Mutating a nanobody against a bacterial DUF1292 domain-containing protein

Target, the DUF1292 protein: MIDKENLIILTDGKGNEIQMEFLDLIEYEGYEYVVMAEDGSDEVVIMEQVPNADGTTATYNDVLNDEVINRVFDIFKEKYK

Starting binder, a 126-residue nanobody: QVQLQESGGGLVAAGGSLRLSCAASGNDFIIIYSGWYRQAPGKERELVASIYRPAETKYADSVKGRFTISRDNAKNTVYLAMASLKPEDTAVYYCAARVFEFISDTQGRYRLRDYWGQGTQVTVSS

Modelled complex:
């Protein structure tokens, strides 16, 4: 079993906990986007990371713009080519 | 969908060298993590070396300075250069990878999967 390095837990709007693995942070057009994998589903997702005022936590927002999603995935893929 | 195939194992005298290779095959994939693990008889499988992102490497203490992991991204192949081999390095060596796969029927959908090779035997004689 391959050890996972960075696990984070997100809480959905119903209070359910979703364990995610952080893969990378991608800066695109002045915003930060995280590439993550959901534990159990194998699906890779993109969320916008917005640092909170406390300097140690962040809020993760859905990304609704498909063009942004595709561009972030392209940058991620190029980084690992 | 992705397959990993190790090669380069064999019998070698103590103090000798070997180079293991792990070739990945499949369609539309990117390896984001590669690792070499080993398992000696009666022991648990242990991490030997890993390479994460383009060049971030880690090694087990027992192999530092003797083993070097590297990648050739154009060939989808990871290598383990093993020098100054010792009898305690005798084991079956396994290649492992975490793979970013494009799912071609939906834009922007990708998955992350773990793959393992079948193993290659390394035997170091005293």
């Amino acid at each position: 079993m391959i050890d996972k390095e960075n696990l984070i837990i997100l809480t959905d709007g119903k209070g359910n906990e979703i364990q995610m693995e952080f893969l990378d942070l991608i800066e695109y057009e002045g915003y930060e986007y995280v590439v993550m994998a959901e534990d159990g589903s194998d699906e890779v997702v993109i969320m916008e990371q917005v640092p909170n005022a406390d300097g140690t936590t962040a809020t993760y927002n859905d990304v609704l713009n498909d063009e942004v999603i595709n561009r972030v995935f392209d940058i991620f893929k190029e980084k690992y080519k | 969908q992705v397959q990993l195939q190790e090669s380069g194992g064999g019998l070698v005298a103590a103090g000798g060298s070997l180079r293991l290779s792990c070739a990945a095959s499949g369609n539309d994939f990117i390896i984001i993590y590669s690792g070499w693990y080993r398992q000696a008889p009666g022991k648990e499988r242990e991490l030997v070396a890993s390479i994460y992102r383009p060049a971030e490497t880690k090694y087990a203490d027992s192999v530092k300075g003797r083993f070097t992991i590297s990648r050739d991204n154009a060939k989808n192949t990871v290598y383990l250069a093993m020098a100054s081999l010792k009898p305690e390095d005798t084991a079956v060596y396994y290649c492992a990878a975490r793979v970013f796969e494009f799912i071609s029927d939906t834009q922007g959908r990708y998955r992350l999967r773990d793959y393992w090779g079948q193993g290659t035997q390394v035997t170091v004689s005293s």

The site on the target combines a helical face (Phe73, Phe76, Lys77, Tyr80), strands that mix hydrophobic and acidic residues (Glu21, Leu23, Asp24, Asp42, Val44), and the N-terminal loop around Ile2. Every structure and outcome described here comes from computation, and none from experiment. Mutations are always in the binder, and numbering is sequential along each chain rather than by an antibody scheme.

1. Q: Ile32 in CDR1 rests against target Leu23, Phe76 and Tyr80, while Arg53 in CDR2 forms a salt bridge with target Asp24 and also touches Tyr80. What's the verdict on Ile32→Val/Arg53→Ser?
A: Unfavourable, with weaker predicted binding, so the starting design stays. No reliable bound structure emerges. Valine offers less hydrophobic surface and serine cannot form a salt bridge, so either could be responsible.

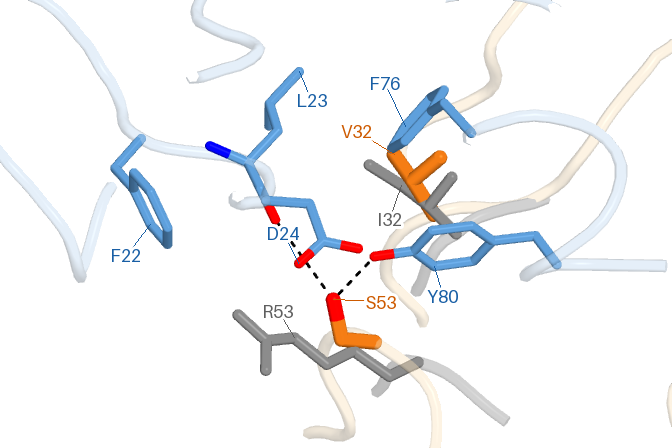
Ile32→Val/Arg53→Ser near target Leu23, Asp24, Phe76 and Tyr80, with old side chains gray, new ones orange and target residues blue. The close-ups each come from a single predicted structure, whose polar contacts are dashed; the text goes by what most predictions agree on, which may be fewer bonds.

2. Q: Arg53 pairs with target Asp24, and Tyr110 in CDR3 lies against target Phe73 and Lys77, hydrogen bonding to Lys77 and, backbone to backbone, to Val44. What follows for target engagement from Arg53→Gly/Tyr110→Phe?
A: Engagement is predicted to weaken, and the pair is dropped. The binder's placement is uncertain, but losing the arginine's charge or the tyrosine's hydroxyl could each cost a polar contact.

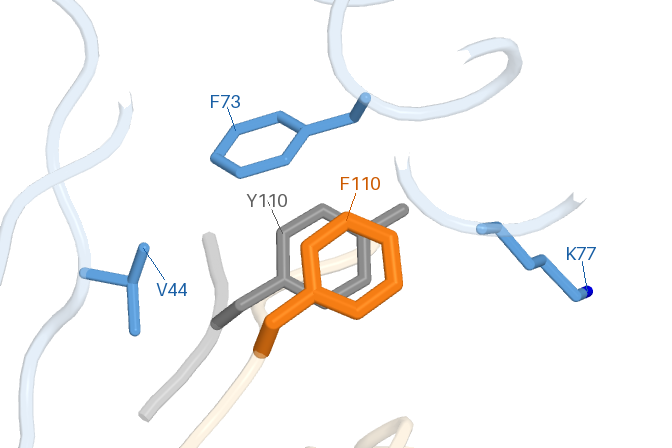
Tyr110→Phe beside target Val44, Phe73 and Lys77.

3. Q: Arg53 and CDR3's Arg113 form salt bridges with target Asp24 and Asp42 respectively, and binder Asp114 touches target Ile2. Does Arg53→Gln/Arg113→Lys/Asp114→Leu compromise recognition of the target?
A: Yes, predicted recognition suffers badly, and none of these is kept. There is no dependable complex to inspect. Every loss so far removes Arg53, which suggests that its charge matters, though it never changes alone.

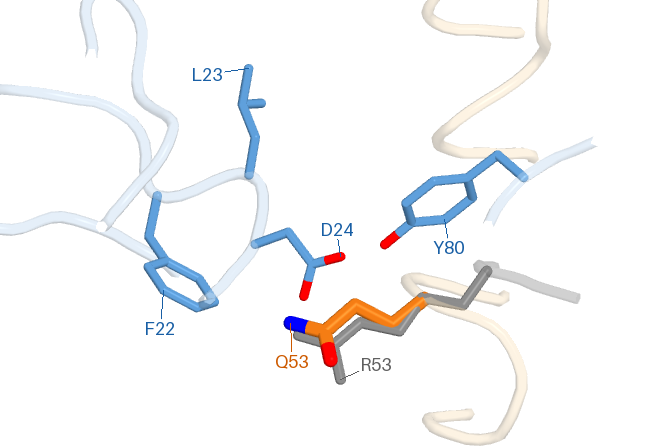
Arg53→Gln beside target Phe22, Leu23, Asp24 and Tyr80.

4. Q: Tyr52 in CDR2 hydrogen bonds to the backbone of target Leu23, and Asp114 in CDR3 touches target Ile2. Is the nanobody a worse binder after Tyr52→Phe/Asp114→Glu than the best design so far?
A: No, it is predicted to bind better, and both mutations carry forward. Phe52 loses the hydrogen bond and only grazes Leu23. Glu114 contacts target Met1 and Ile2 and hydrogen bonds to the Ile2 backbone, while binder Arg109 gains a salt bridge with target Glu43. Glutamate's longer reach may help, but the two mutations' effects cannot be separated.

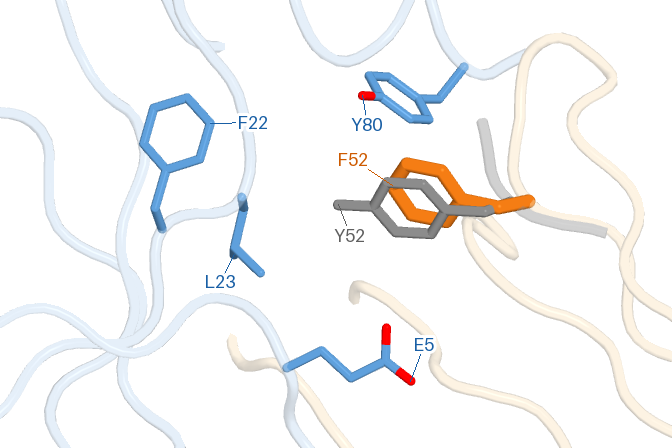
Tyr52→Phe near target Glu5, Phe22, Leu23 and Tyr80.

5. Q: Tyr33 in CDR1 and Arg98 and Glu114 in CDR3 all touch target Ile2; Arg98 also pairs with target Glu21 and lies near the like charge of target Lys4. What does Tyr33→Asn/Arg98→Lys/Glu114→Thr do to the interaction?
A: It greatly loosens the modelled interaction and is discarded. No trustworthy binding geometry results. Changing these neighbours of Ile2 together plausibly undoes the hold on the target's N-terminal loop.

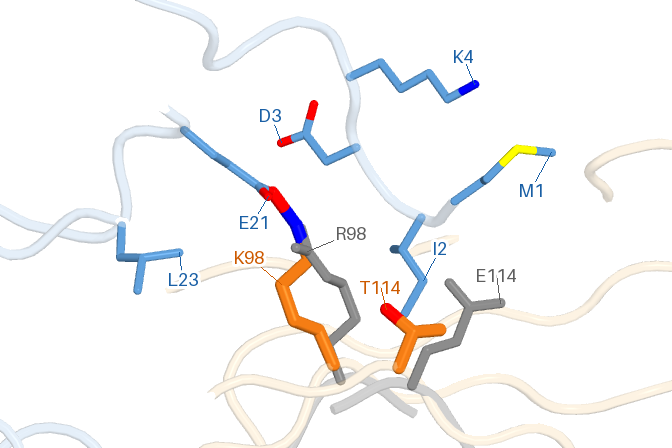
Arg98→Lys/Glu114→Thr near target Met1, Ile2, Lys4 and Glu21.

6. Q: Binder Tyr33 and Glu114 both meet target Ile2, with Glu114 also bonding to its backbone. What's the verdict on Tyr33→Arg/Glu114→Leu?
A: Very unfavourable, with much weaker predicted binding, so neither is retained. The binder cannot be placed with confidence. Leucine's side chain cannot hydrogen bond, and arginine may be a poor substitute for an aromatic ring beside the hydrophobic Ile2.

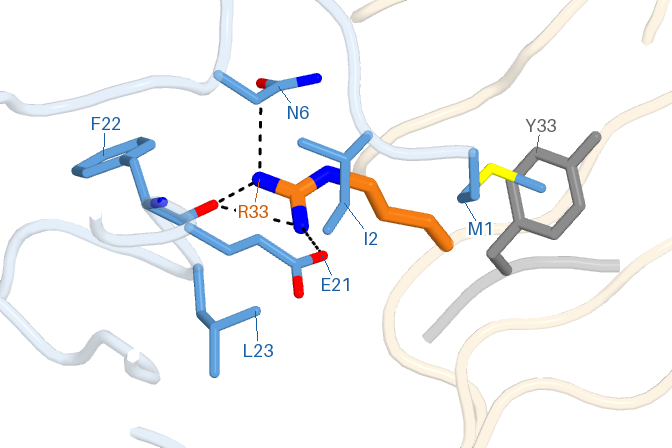
Tyr33→Arg near target Ile2, Asn6, Glu21 and Leu23.

7. Q: Ile30 in CDR1 sits against Lys77 and Tyr80 on the target's helix. What consequence do you predict for engagement from Ile30→Phe?
A: Stronger engagement is expected, and Phe30 joins the best design so far. It keeps both contacts and adds target Phe73 and Phe76, so the larger ring probably covers this aromatic patch more fully. Elsewhere, binder Pro54 gains contact with target Tyr80, while binder Tyr110 loses its backbone bond to target Val44.

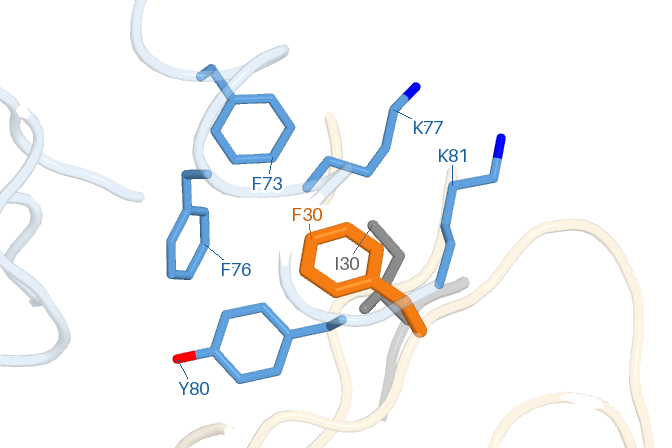
Ile30→Phe beside target Phe73, Phe76, Lys77 and Tyr80.

8. Q: Pro54 in CDR2 leans on target Tyr80. Does Pro54→Leu compromise recognition?
A: No, predicted recognition is about the same, and the mutation is not adopted. Leu54 reaches target Lys79 as well as Tyr80, and binder Ile32 gains contact with target Phe76. These extra contacts bring no evident benefit.

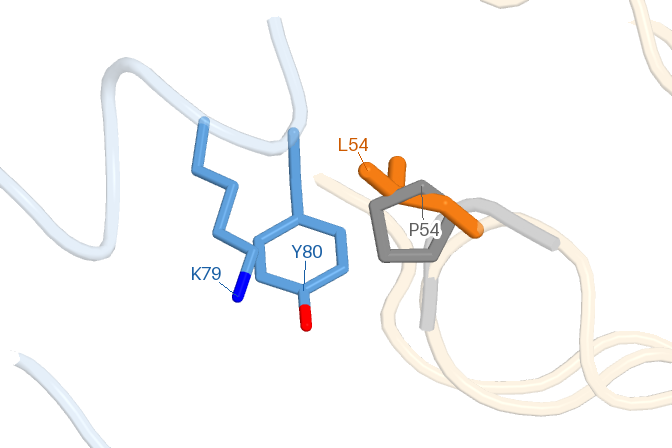
Pro54→Leu beside target Lys79 and Tyr80.

9. Q: Binder Phe30 spans target Phe73, Phe76, Lys77 and Tyr80, and binder Pro54 touches that same Tyr80. Does Phe30→Val/Pro54→Leu give a worse binder than the best design so far?
A: Yes, it is predicted to bind worse and is set aside. Val30 no longer reaches Phe73, although Leu54 adds target Lys79 and binder Asp28 forms a salt bridge with Lys77. Since Leu54 alone is neutral, the lost ring is the likelier cause.

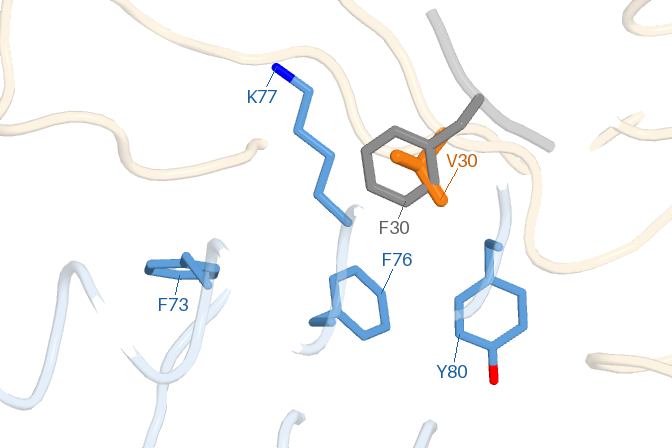
Phe30→Val near target Phe73, Phe76, Lys77 and Tyr80.

10. Q: Binder Phe30 covers the target's helical patch, whereas Gly108 in CDR3 has no consistent target contact. What does Phe30→Val/Gly108→Ala do to the interaction?
A: It loosens the computed interaction, and neither mutation is kept. Ala108 meets target Asn70 and Phe73, but Val30 retains only target Lys77 and Tyr80. The added methyl group apparently cannot make up for the missing ring.

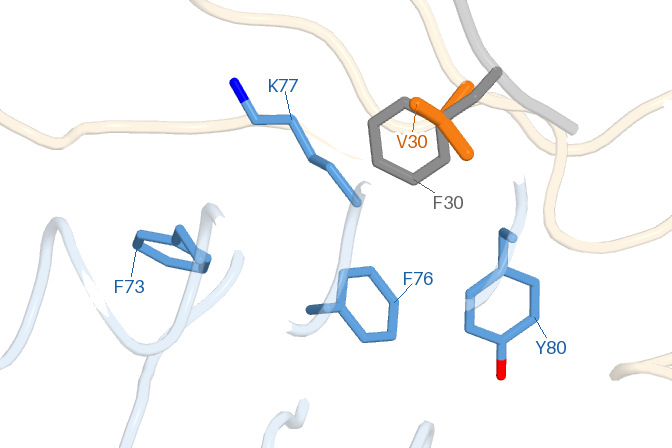
Phe30→Val with target Phe73, Phe76, Lys77 and Tyr80.

11. Q: Binder Phe30 touches target Phe73 and Phe76 along with Lys77 and Tyr80. What's the verdict on Phe30→Val alone?
A: Unfavourable: predicted binding weakens, and Phe30 stays. Valine loses both target phenylalanines, and binder Phe52 and Pro54 lose their contacts with target Leu23 and Tyr80. In this background the valine is enough to do harm, probably through reduced hydrophobic packing.

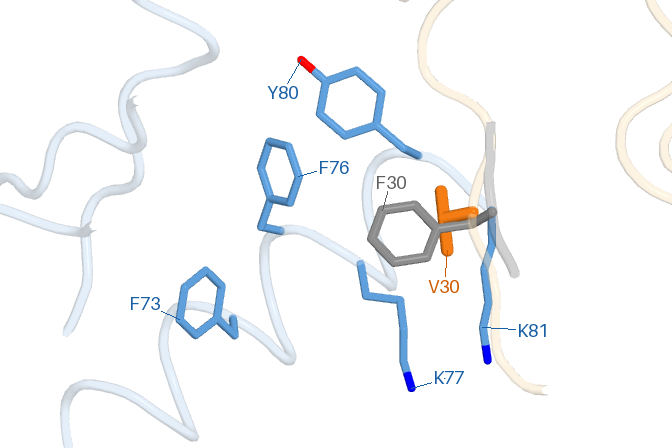
Phe30→Val beside target Phe73, Phe76, Lys77, Tyr80 and Lys81.

12. Q: In CDR1, Phe30 contacts the target's helix and Tyr33 contacts target Ile2. How should engagement respond to Phe30→Val/Tyr33→Ala?
A: Much weaker engagement is predicted, and the pair is rejected. Val30 again holds only target Lys77 and Tyr80. Ala33 still touches Ile2, but binder Ile32 loses target Leu23. The drop exceeds that for Val30 alone, suggesting that tyrosine's bulk gives support that alanine cannot.

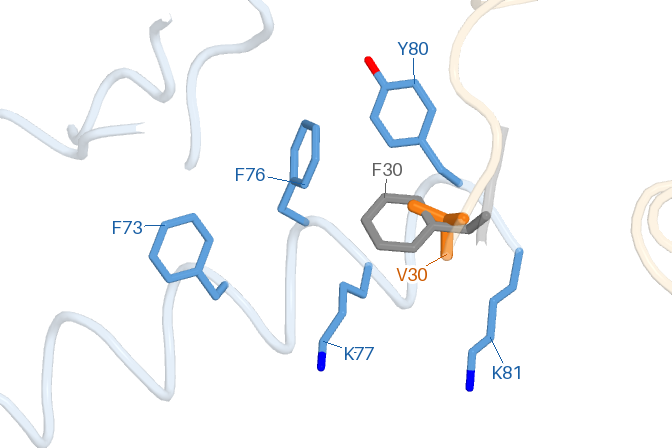
Phe30→Val near target Phe73, Phe76, Lys77, Tyr80 and Lys81.

13. Q: Binder Phe30 and Tyr110 both lie against target Phe73 and Lys77, and Tyr110 hydrogen bonds to that lysine. Does Phe30→Met/Tyr110→Met compromise recognition?
A: Yes, severely in the prediction, so both rings stay. Met30 misses Phe73. Met110 keeps Phe73 and gains packing and a backbone bond with target Val44, but loses Lys77. Flexible chains may fit this helix less well than flat rings, though each mutation's share is unknown.

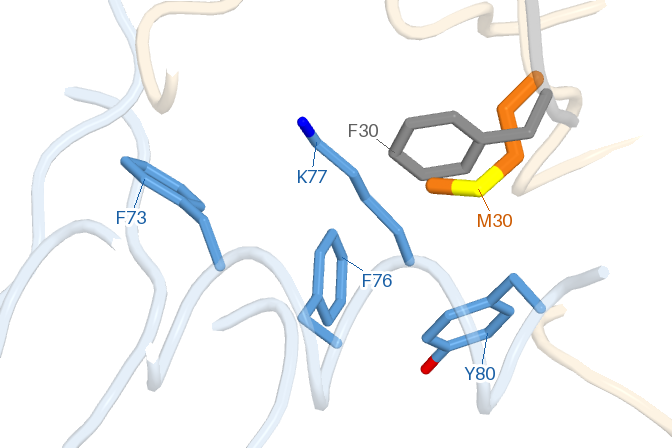
Phe30→Met beside target Phe73, Phe76, Lys77 and Tyr80.

14. Q: Phe100 in CDR3 contacts target Leu23, Val44, Phe73 and Phe76, sharing the last two with binder Phe30, while binder Pro54 touches target Tyr80. Is the nanobody a worse binder after Phe30→Val/Pro54→Leu/Phe100→Val than the best design so far?
A: No, it is predicted to bind better, and all three carry forward. Val30 meets target Phe76, Lys77 and Tyr80; Leu54 meets target Lys79 and Tyr80; and Val100 keeps Val44 and Phe76. Binder Asp28 pairs with Lys77, and binder Arg98 is no longer close to target Lys4. Only Phe100→Val distinguishes this design from that of trial 9, so it makes the difference in this combination. A smaller side chain may let the loops settle more comfortably on the target.

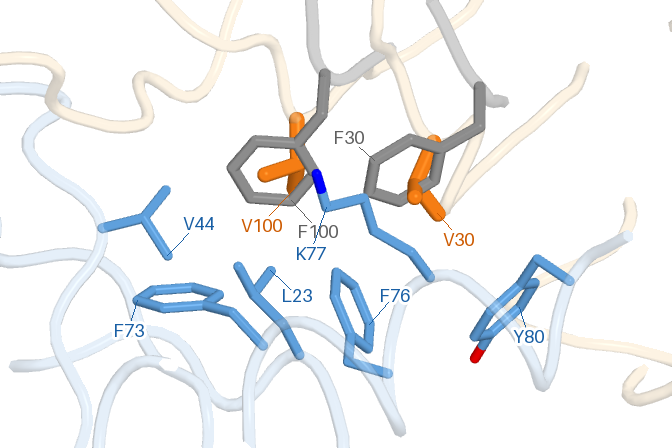
Phe30→Val/Phe100→Val among target Leu23, Val44, Phe73, Phe76, Lys77 and Tyr80.

15. Q: In CDR3, Arg111 bonds to the backbone of target Ser41 and forms a salt bridge with target Asp42. Its neighbour Leu112 touches target Leu23 and Ala37 and shares a backbone hydrogen bond with Asp42. What does Arg111→Asn/Leu112→Phe do to the interaction?
A: It loosens the modelled interaction and is not kept. Asn111 only brushes target Asp42 and Val44, whereas Phe112 preserves leucine's contacts and adds target Glu21. Losing arginine's polar contacts is a plausible cause, though the bulkier ring may contribute.

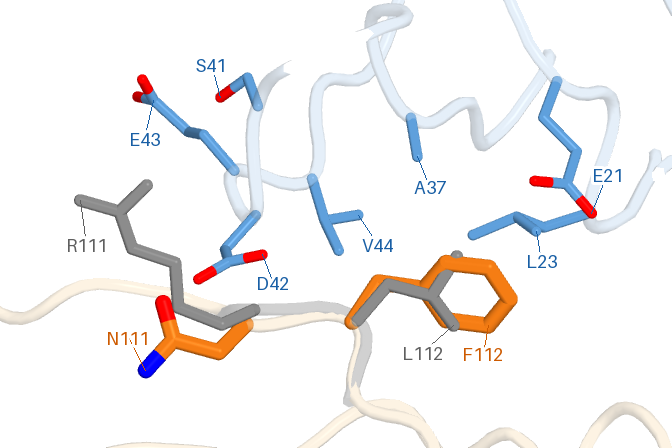
Arg111→Asn/Leu112→Phe near target Glu21, Leu23, Ala37, Ser41 and Asp42.

16. Q: Ser34 in CDR1 makes no lasting target contact, and binder Arg98 touches target Ile2 and pairs with target Glu21. What's the verdict on Ser34→Ala/Arg98→Lys?
A: Favourable: predicted binding improves, and both are kept. Lys98 retains those contacts and adds a hydrogen bond to the backbone of target Asp3. Ala34 also lacks a lasting contact, so any effect it has is presumably indirect. Lysine may fit better here, although it is not tested alone; its presence in this design suggests that the loss in trial 5 owes more to the other mutations there.

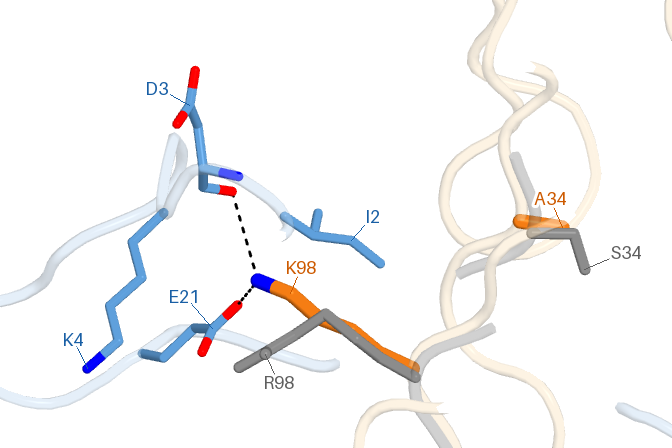
Ser34→Ala/Arg98→Lys with target Ile2, Asp3, Lys4 and Glu21.

The best design overall comes from trial 16: QVQLQESGGGLVAAGGSLRLSCAASGNDFVIIYAGWYRQAPGKERELVASIFRLAETKYADSVKGRFTISRDNAKNTVYLAMASLKPEDTAVYYCAAKVVEFISDTQGRYRLREYWGQGTQVTVSS

It carries Ile30→Val/Ser34→Ala/Tyr52→Phe/Pro54→Leu/Arg98→Lys/Phe100→Val/Asp114→Glu and is predicted to bind far better than the starting design, with a confidently modelled interface.

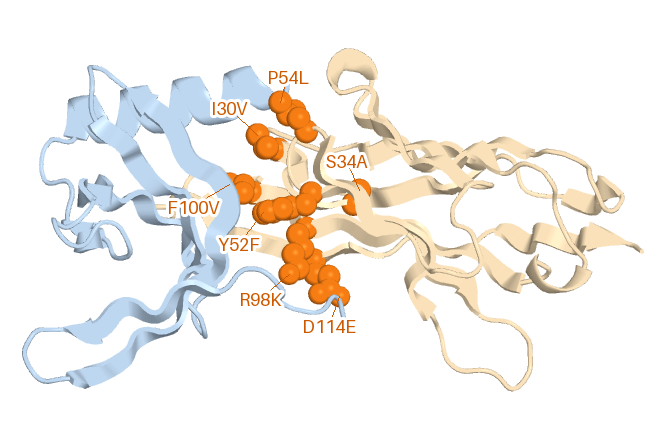
The whole final complex, with the target pale blue, the binder pale orange and the side chains that differ from the start as orange spheres.

Against the target's helix, the predictions favour hydrophobic side chains whose sizes are chosen together. With binder Phe100 present, phenylalanine beats isoleucine or valine at position 30, yet Val30, Leu54 and Val100 together do better still. Binder Ile32 and Tyr110 complete this surface, and binder Asp28 complements target Lys77.

Along the strands, they favour positive side chains facing the acids: binder Arg53 at target Asp24, binder Lys98 at target Glu21, and binder Arg111 near target Ser41 and Asp42. The binder's hydrophobic Phe52 and Leu112 cover target Leu23. Around target Ile2, they favour an aromatic Tyr33 and a hydrogen-bonding Glu114 on the binder.

The predictions argue against shrinking binder Tyr33, or shrinking Phe30 while Phe100 remains. Replacing binder Arg53, Tyr110 or Arg111, or putting leucine or threonine at position 114, also looks risky, although that evidence comes only from combined mutations.